# Design review: a minibinder for a Cellvibrionaceae cell division inhibitor

The starting design was a 65-residue minibinder set against a cell division inhibitor from Cellvibrionaceae, or possibly one domain of that protein.

Target sequence: MTNTVRIDEQPGGEPRYNSGVTELVLTSHSPEQAALLLPMLAYLSKTCHDRWITWIAPHNITRQSLESFGIDTRLIRLIHCHDQQNTLWITWEALAAGNSHTVIASPGKLNDKELKQLESAAAQGHCQGLLLRVR

Starting design: MRRRRRYSRIYVELVRRPDGELALKFTFELEKFEEKREFFREALELEEPEPDEPGVLYFRLRRRR

Backbone model:
């Protein structure tokens, strides 16, 4: 028989991280970005066990490069976007779907309306959204 | 009150502290600090923060040779 129990977050299983988007504004590209992004992915890969770690429109990153840094990629998925227009939509969908613990995205410059739309999607999906931007 | 509709914006810079060591400088809105700090502290294994001015914290990079 079908059981529709969607309560897999027991007390103490709920992530401590806010469901919503955070815009990370960096001052330069790699290697300073590596000092931030690689440890974050390594941490997430060790602590997230029920849902995806989704990275949308990664720049110069492949699964092989993550593995060469010793990062467990079993729950990491990279979604490559062909054009910028679709990057925002795909980010919205990933945030809202509820199947990602954390979404890392590089959608480019966003206005306040677009950020609010992503904030609402992250709340809907109970997802931590990390939006990367270089200043 | 509509403060709750604001998204978080965090500025992260790799900087050299006066003692010559590298650190991550976080600049963020104070109201969002508590909600966001735990993830960064855990994920980046940051040492005890060095307070400066409101909304600005410095964390030394954990690096072993």
């Amino acid at each position: 028989m079908t059981n529709t129990v969607r309560i897999d977050e027991q007390p103490g299983g709920e992530p401590r991280y806010n469901s919503g988007v955070t815009e990370l504004v960096l001052t330069s590209h790699s290697p300073e970005q590596a000092a931030l992004l690689l440890p974050m992915l390594a941490y997430l890969s060790k602590t997230c066990h029920d849902r995806w770690i989704t990275w949308i429109a990664p720049h110069n990153i492949t699964r092989q490069s993550l593995e060469s840094f010793g990062i467990d990629t079993r729950l990491i998925r990279l979604i490559h976007c062909h054009d910028q227009q679709n990057t925002l939509w795909i980010t919205w969908e990933a945030l809202a779907a509820g199947n990602s613990h954390t979404v890392i995205a590089s959608p480019g410059k966003l206005n306040d309306k677009e950020l609010k739309q992503l904030e609402s999607a992250a709340a809907q999906g109970h997802c931590q959204g990390l939006l990367l931007r270089v200043r | 009150m509509r403060r709750r509709r604001r998204y978080s914006r965090i500025y992260v810079e790799l900087v050299r502290r006066p003692d010559g060591e590298l650190a991550l400088k976080f600049t963020f809105e104070l109201e969002k600090f508590e909600e966001k700090r735990e993830f960064f502290r855990e994920a980046l294994e940051l040492e005890e923060p060095e307070p400066d001015e409101p909304g600005v914290l410095y964390f030394r990079l954990r690096r072993r040779r």

The binder's first strand lay alongside a target strand, with Ser8, Ile10 and Val12 making backbone hydrogen bonds to target Glu23 and Val25. Binder Arg9 formed a salt bridge with target Glu23. Next to this pairing, the binder's helix placed Phe39, Ala43 and Leu44 on a largely hydrophobic target surface around Met40.

All structures and binding effects here are computed estimates, and only experiments could confirm them. Each step was compared with the template, the best design up to that point, beginning with the starting design.

## Step 1: Phe39Ile

Binder Phe39 rested against target Tyr17, Met40, Tyr43, Leu44 and Leu130. With isoleucine there, the modelled interface deteriorated, and the template was kept. The variant could not be placed reliably. A shorter, branched side chain probably could not span the patch covered by the ring.

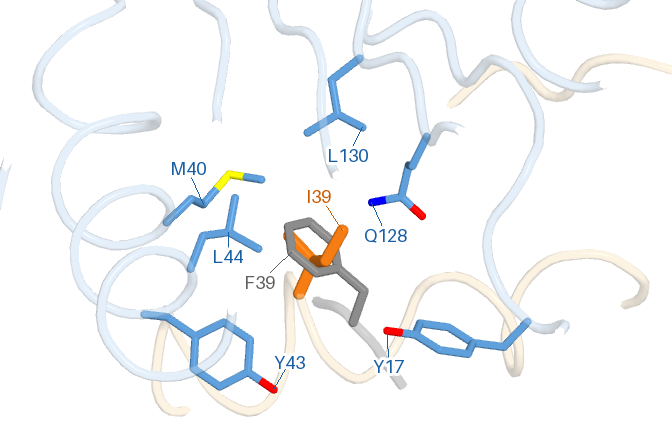
Phe39Ile near target Tyr17, Met40, Tyr43 and Leu130, with the old side chain gray, the new one orange and target residues blue. These views use one predicted model apiece and draw its polar contacts as dashes; some don't hold up in repeat predictions, and the text doesn't count them.

## Step 2: Lys36His/Phe39Lys/Glu42Tyr

On the binder's helix, Lys36 hydrogen-bonded to target Thr22, Phe39 occupied the hydrophobic patch, and Glu42 hydrogen-bonded to target Tyr17 and Tyr43. The combination brought a large predicted loss and was dropped. No dependable binding arrangement emerged. Burying a charge at position 39 was a plausible cause, although the substitutions were not separated.

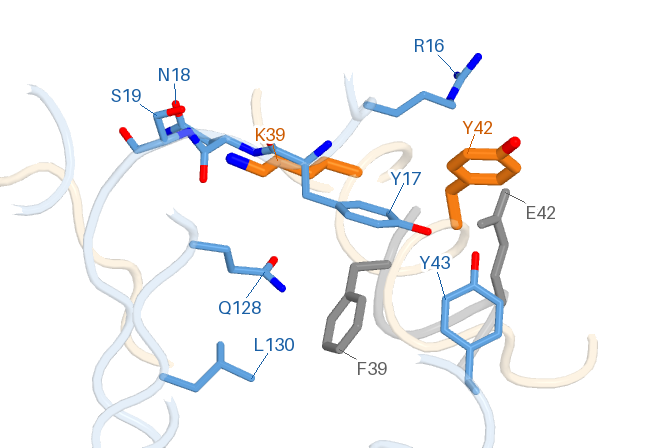
Phe39Lys and Glu42Tyr laid onto the earlier pose, near target Tyr17, Tyr43 and Leu130.

## Step 3: Arg5Gly/Val12Phe/Phe39Lys

Binder Arg5, in a loop, had no lasting target contact, Val12 paired with the backbone of target Val25, and Phe39 covered its patch. The modelled interface deteriorated sharply, leaving the template in place. The binder's position was again uncertain. Lys39 was a suspect shared with the previous step, but a bulky ring at position 12 might also have crowded the paired strands.

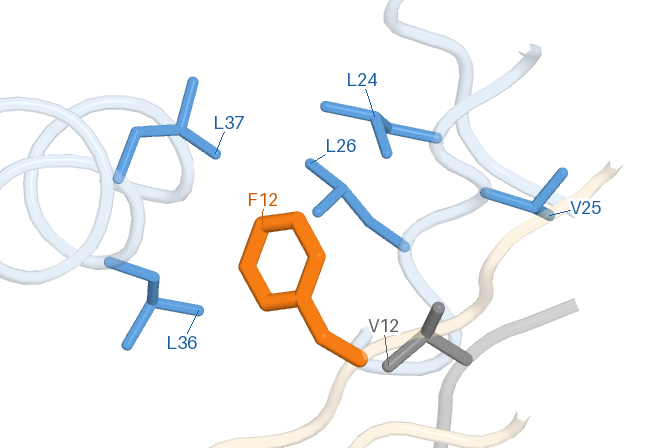
Val12Phe beside target Leu24, Val25, Leu26 and Leu36.

## Step 4: Leu14Ala

Leu14, on the binder's first strand, leaned on target Glu32. Alanine left the modelled interface about level, and was not adopted. Ala14 touched target Pro31 and made a backbone hydrogen bond to His29. Binder Ser8 gained a backbone bond to target Val21, while binder Glu35 lost its bond to target Asn18. These exchanges may have roughly cancelled.

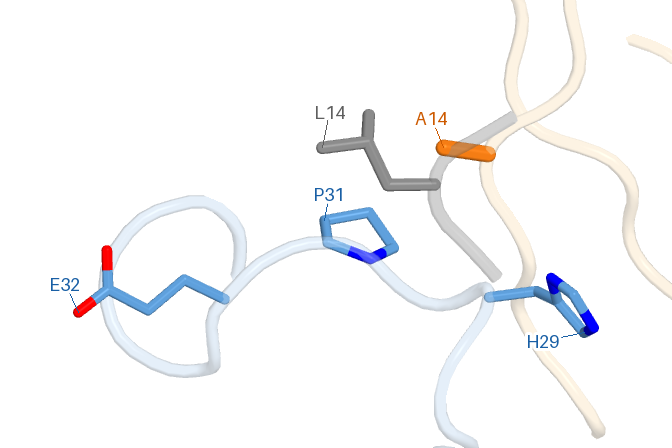
Leu14Ala with target His29, Pro31 and Glu32.

## Step 5: Ser8Trp

Binder Ser8 touched target Thr22 and paired with the backbone of Glu23. Tryptophan produced no clear predicted gain or loss, so the template stood. The backbone bond survived, but the ring found no steady packing partner, and binder Glu35 and Lys36 lost their hydrogen bonds to target Asn18 and Thr22. This position apparently contributed mainly through its backbone.

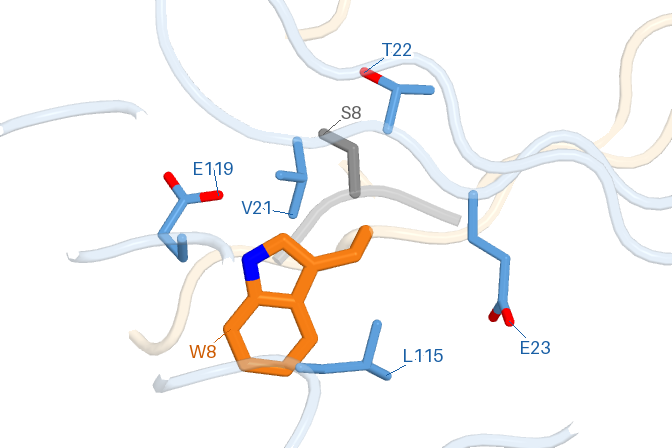
Ser8Trp beside target Val21, Thr22 and Glu23.

## Step 6: Phe39Trp

Binder Phe39 sat among target Tyr17, Met40, Tyr43, Leu44 and Leu130. With tryptophan the modelled interface improved, and this variant became the template.

Trp39 exchanged target Tyr17 for Gln128 and kept the other partners. The strand pairing lengthened, with binder Ser8 bonding to target Val21 and binder Val12 to target Thr27, and binder Leu24 reached target Glu32. Binder Glu35 and Ala43 lost contact with target Asn18 and Met40, respectively. A broad aromatic ring seemed to suit the patch, and may have helped seat the neighboring strand.

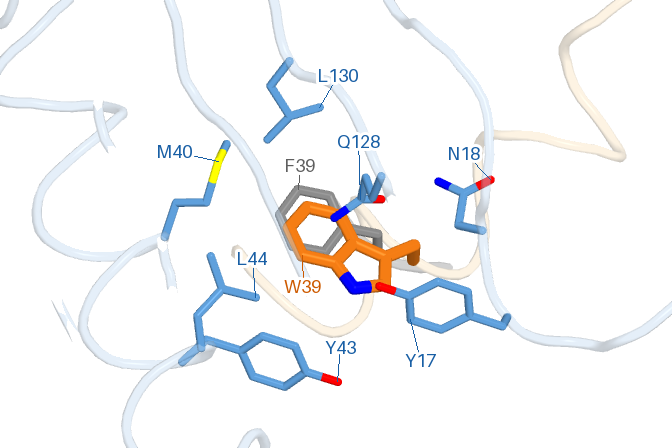
Phe39Trp among target Met40, Tyr43, Leu44, Gln128 and Leu130.

## Step 7: Arg9His/Val12Ile/Leu44Phe

Binder Arg9 formed its salt bridge with target Glu23, though close to the like charge of Arg133. Binder Val12 paired with target Val25 and Thr27 and touched Leu26, while the binder's Leu44 nestled against target Leu36, Pro39 and Met40. A large predicted loss ruled this variant out. It had no reliable pose, and either the loss of arginine's charge or added hydrophobic bulk could have contributed.

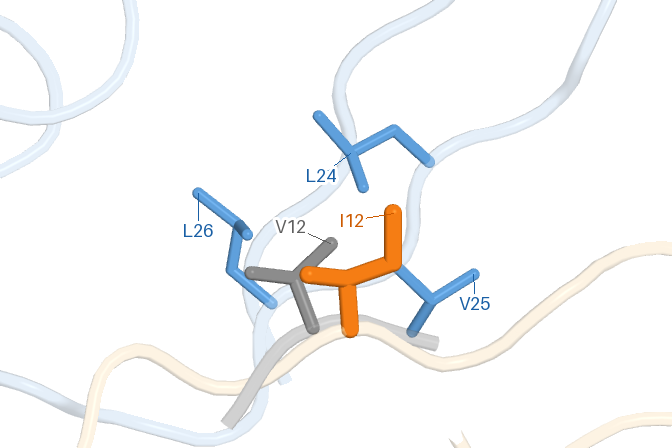
Val12Ile next to target Leu24, Val25 and Leu26.

## Step 8: Leu44Phe

This substitution alone replaced the binder leucine lying against target Leu36, Pro39 and Met40. The modelled interface again deteriorated severely, and the template was unchanged. No convincing complex formed, suggesting that the rigid ring did not fit against the target helix. Phe44 could therefore have accounted for the previous result, leaving the effects of His9 and Ile12 unknown.

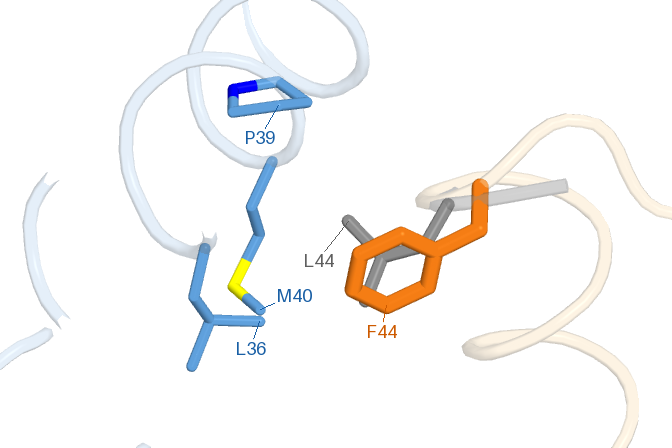
Leu44Phe laid onto the earlier pose, with target Leu36, Pro39 and Met40.

## Step 9: Leu44Thr

Threonine replaced the same binder leucine, with its contacts to target Leu36, Pro39 and Met40. The predicted loss was large, and leucine stayed. The binder shifted and Thr44 only grazed target Met40. Contacts from binder Leu24 to target Glu32 and from binder Trp39 to target Leu44 also disappeared. With both a larger and a smaller residue faring poorly, the site probably needed a close hydrophobic fit.

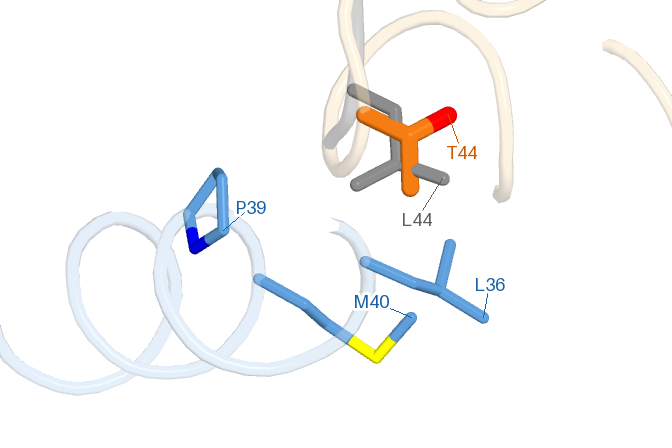
Leu44Thr facing target Leu36, Pro39 and Met40.

## Step 10: Lys36Leu

Binder Lys36 reached from the helix to hydrogen-bond with target Thr22. On changing it to leucine, the modelled interface deteriorated greatly, so lysine was retained.

The new leucine made no lasting target contact, and the binder moved. Binder Val12 picked up target Leu36, but binder Trp39 lost target Gln128 and Leu130, and binder Tyr7 lost its hydrogen bond to target Asp112. Lysine's amino group, which leucine lacks, may have helped hold the helix in position.

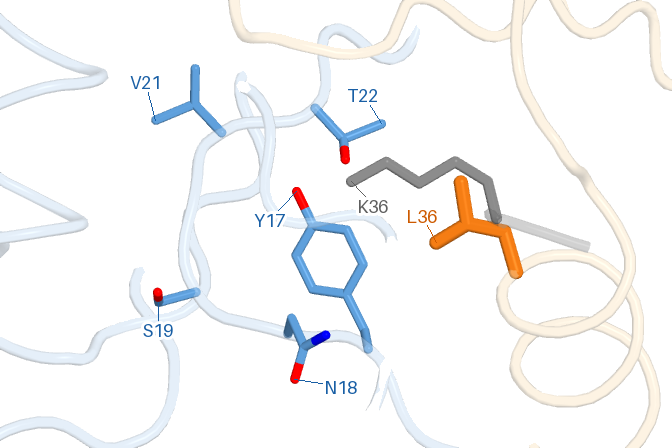
Lys36Leu near target Asn18, Ser19, Val21 and Thr22.

## Step 11: Phe26Tyr/Lys36Arg/Leu44Val

Phe26, on the binder's second strand, touched target Leu36. Binder Lys36 bonded to target Thr22, and binder Leu44 lay against the target helix. Together the substitutions gave a large predicted loss and were discarded. No pose could be trusted. Valine resembles threonine in shape and may likewise have underfilled position 44, but its share of the loss was not isolated.

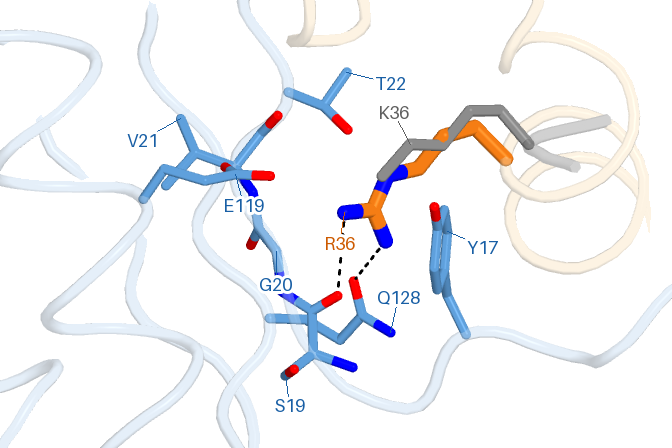
Lys36Arg near target Ser19, Val21, Thr22 and Gln128.

## Step 12: Ile10Lys/Glu13Asp/Leu14Phe

Binder Ile10 contacted target Thr22 and Leu24 while pairing with Glu23 and Val25. Farther along the binder strand, Glu13 touched target Thr27, and Leu14 met target Glu32 through packing and a backbone hydrogen bond. The modelled interface deteriorated drastically, and the template remained. The binder found no assured placement. A charged Lys10 against hydrophobic target Leu24 was one likely problem, though the other substitutions could have mattered too.

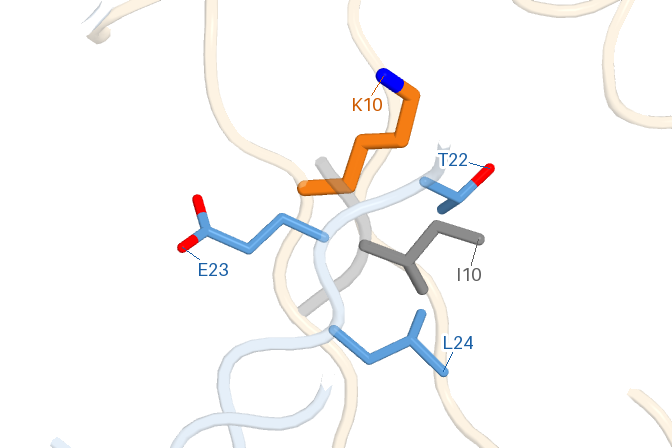
Ile10Lys beside target Thr22, Glu23 and Leu24.

## Step 13: Tyr11Glu/Trp39Phe/Glu45Gly

Binder Tyr11 lay on target Val25, Trp39 filled the patch around target Met40, and the binder's loop residue Glu45 had no persistent contact. The result was a predicted gain, making this the new template.

Glu11 only brushed target Val25, and Gly45 made no steady contact. The restored Phe39 touched target Met40, Tyr43, Leu44 and Gln128, but not Leu130, and binder Ala43 regained target Met40. Binder Tyr7 and Ser8 lost hydrogen bonds to target Asp112 and Val21, and binder Arg9 lost packing against target Glu23.

These contacts did not explain the gain. Glycine might have eased the turn after the helix, or glutamate might have suited the arginine-rich binder, but neither was tried alone.

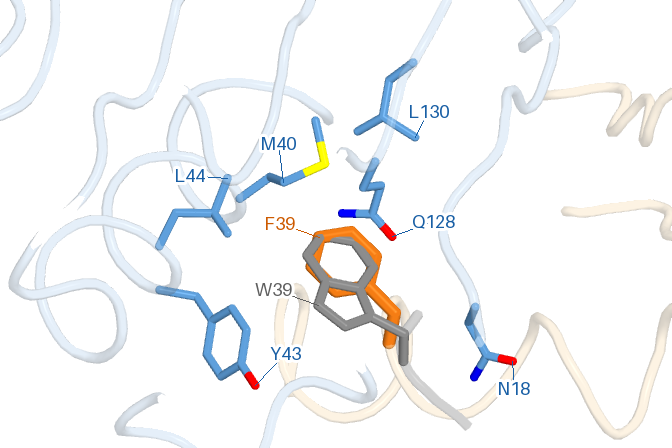
Trp39Phe among target Met40, Tyr43, Leu44, Gln128 and Leu130.

## Step 14: Phe26Tyr

Binder Phe26 rested on target Leu36. Adding a hydroxyl caused a predicted loss, and phenylalanine was kept. Tyr26 scarcely reached that leucine, binder Leu14 came away from target Glu32, and binder Leu24 from target Ala35. Regained hydrogen bonds from binder Tyr7, Ser8 and Val12 did not compensate. The polar group was probably unwelcome on this hydrophobic face.

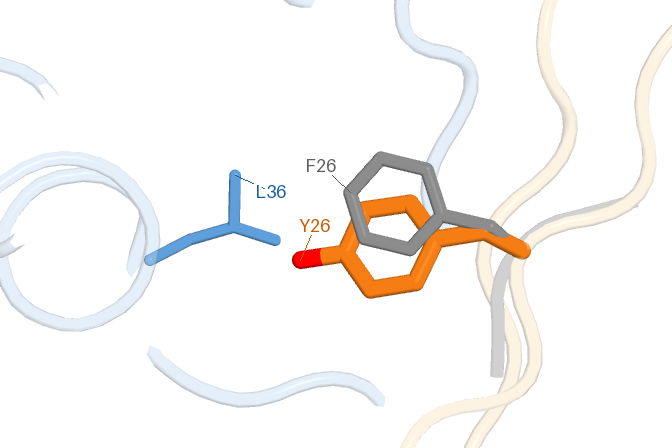
Phe26Tyr against target Leu36.

## Step 15: Ala43Lys

Binder Ala43 was tucked against target Met40 and Tyr43. With lysine, the modelled interface deteriorated steeply, and the template held. The binder shifted, bringing Lys43 against target Tyr17 and His101, with hydrogen bonds to target Leu44 and Thr47. Despite new contacts elsewhere, binder Phe39 lost target Met40, and binder Leu14 and Leu24 lost their holds on target Glu32 and Ala35. The long, charged side chain probably could not fit where alanine had.

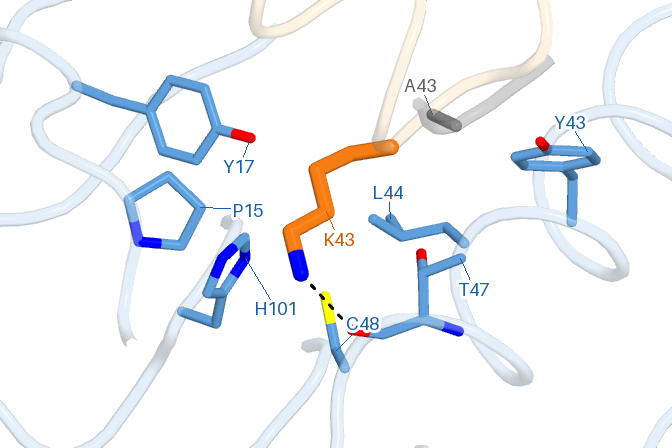
Ala43Lys near target Tyr17, Tyr43, Thr47 and His101, with the old binder laid onto the new pose.

## Step 16: Ser8Phe/Glu11Phe/Ala43Glu

Binder Ser8 met target Thr22 and Glu23, Glu11 skimmed target Val25, and Ala43 sat against target Met40 and Tyr43. This set incurred a large predicted loss and was not carried forward.

Phe8 kept serine's contacts and Phe11 lay on target Val25, but the binder shifted, with Glu43 hydrogen-bonding to target His101. Binder Leu14 and Leu24 again left target Glu32 and Ala35. The resemblance to the previous step pointed to position 43, without proving it responsible.

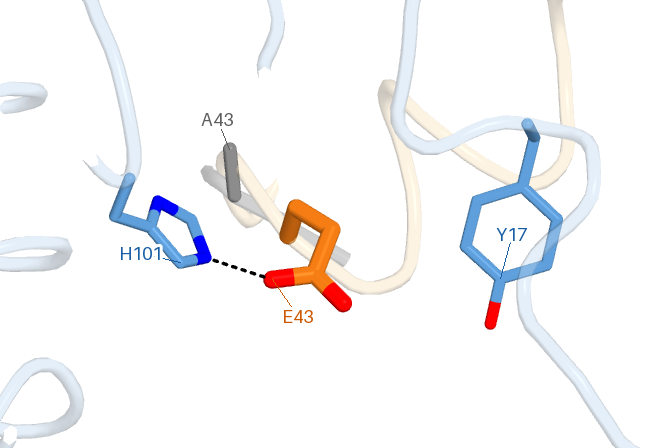
Ala43Glu near target Tyr17 and His101, with the old binder laid onto the new pose.

## The final design

The best design was the template from step 13: MRRRRRYSRIEVELVRRPDGELALKFTFELEKFEEKREFFREALGLEEPEPDEPGVLYFRLRRRR

Its interface was confidently modelled and represented a large predicted gain over the start. Because position 39 had returned to phenylalanine, the net substitutions were only Tyr11Glu/Glu45Gly, whose separate contributions remained unknown.

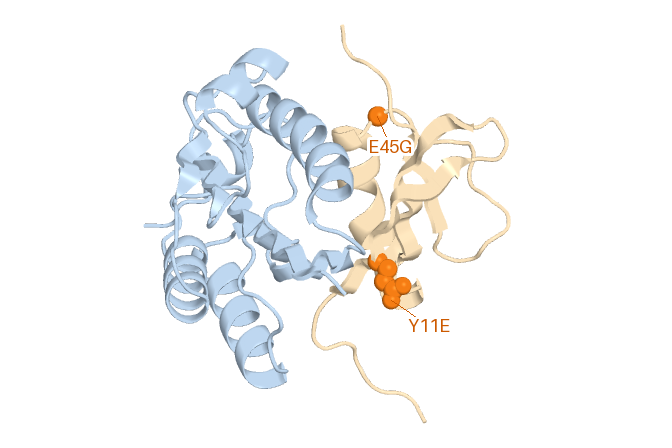
The final complex, with the target pale blue, the binder pale orange and side chains that differ from the start as orange spheres.

## What the predictions favor for this target

The predictions favor a binder strand paired with target Glu23 and Val25, next to a helix covering the surface around target Met40. On the strand, the best design kept hydrophobic Ile10 and Val12 against target Leu24 and Leu26, and Arg9 opposite target Glu23, though none was varied alone. Binder positions 8 and 14 tolerated tryptophan and alanine, respectively.

On the binder's helix, the models favor phenylalanine or tryptophan at 39, a small alanine at 43, leucine at 44, and lysine at 36 within reach of target Thr22. Binder position 26 prefers phenylalanine to tyrosine against target Leu36, and Glu11 and Gly45 are best kept together.

The predictions argue against charged residues at binder positions 39 and 43, isoleucine at 39, leucine at 36, and making position 44 either bulkier or smaller. New hydrogen bonds did not make up for disturbing the hydrophobic fit.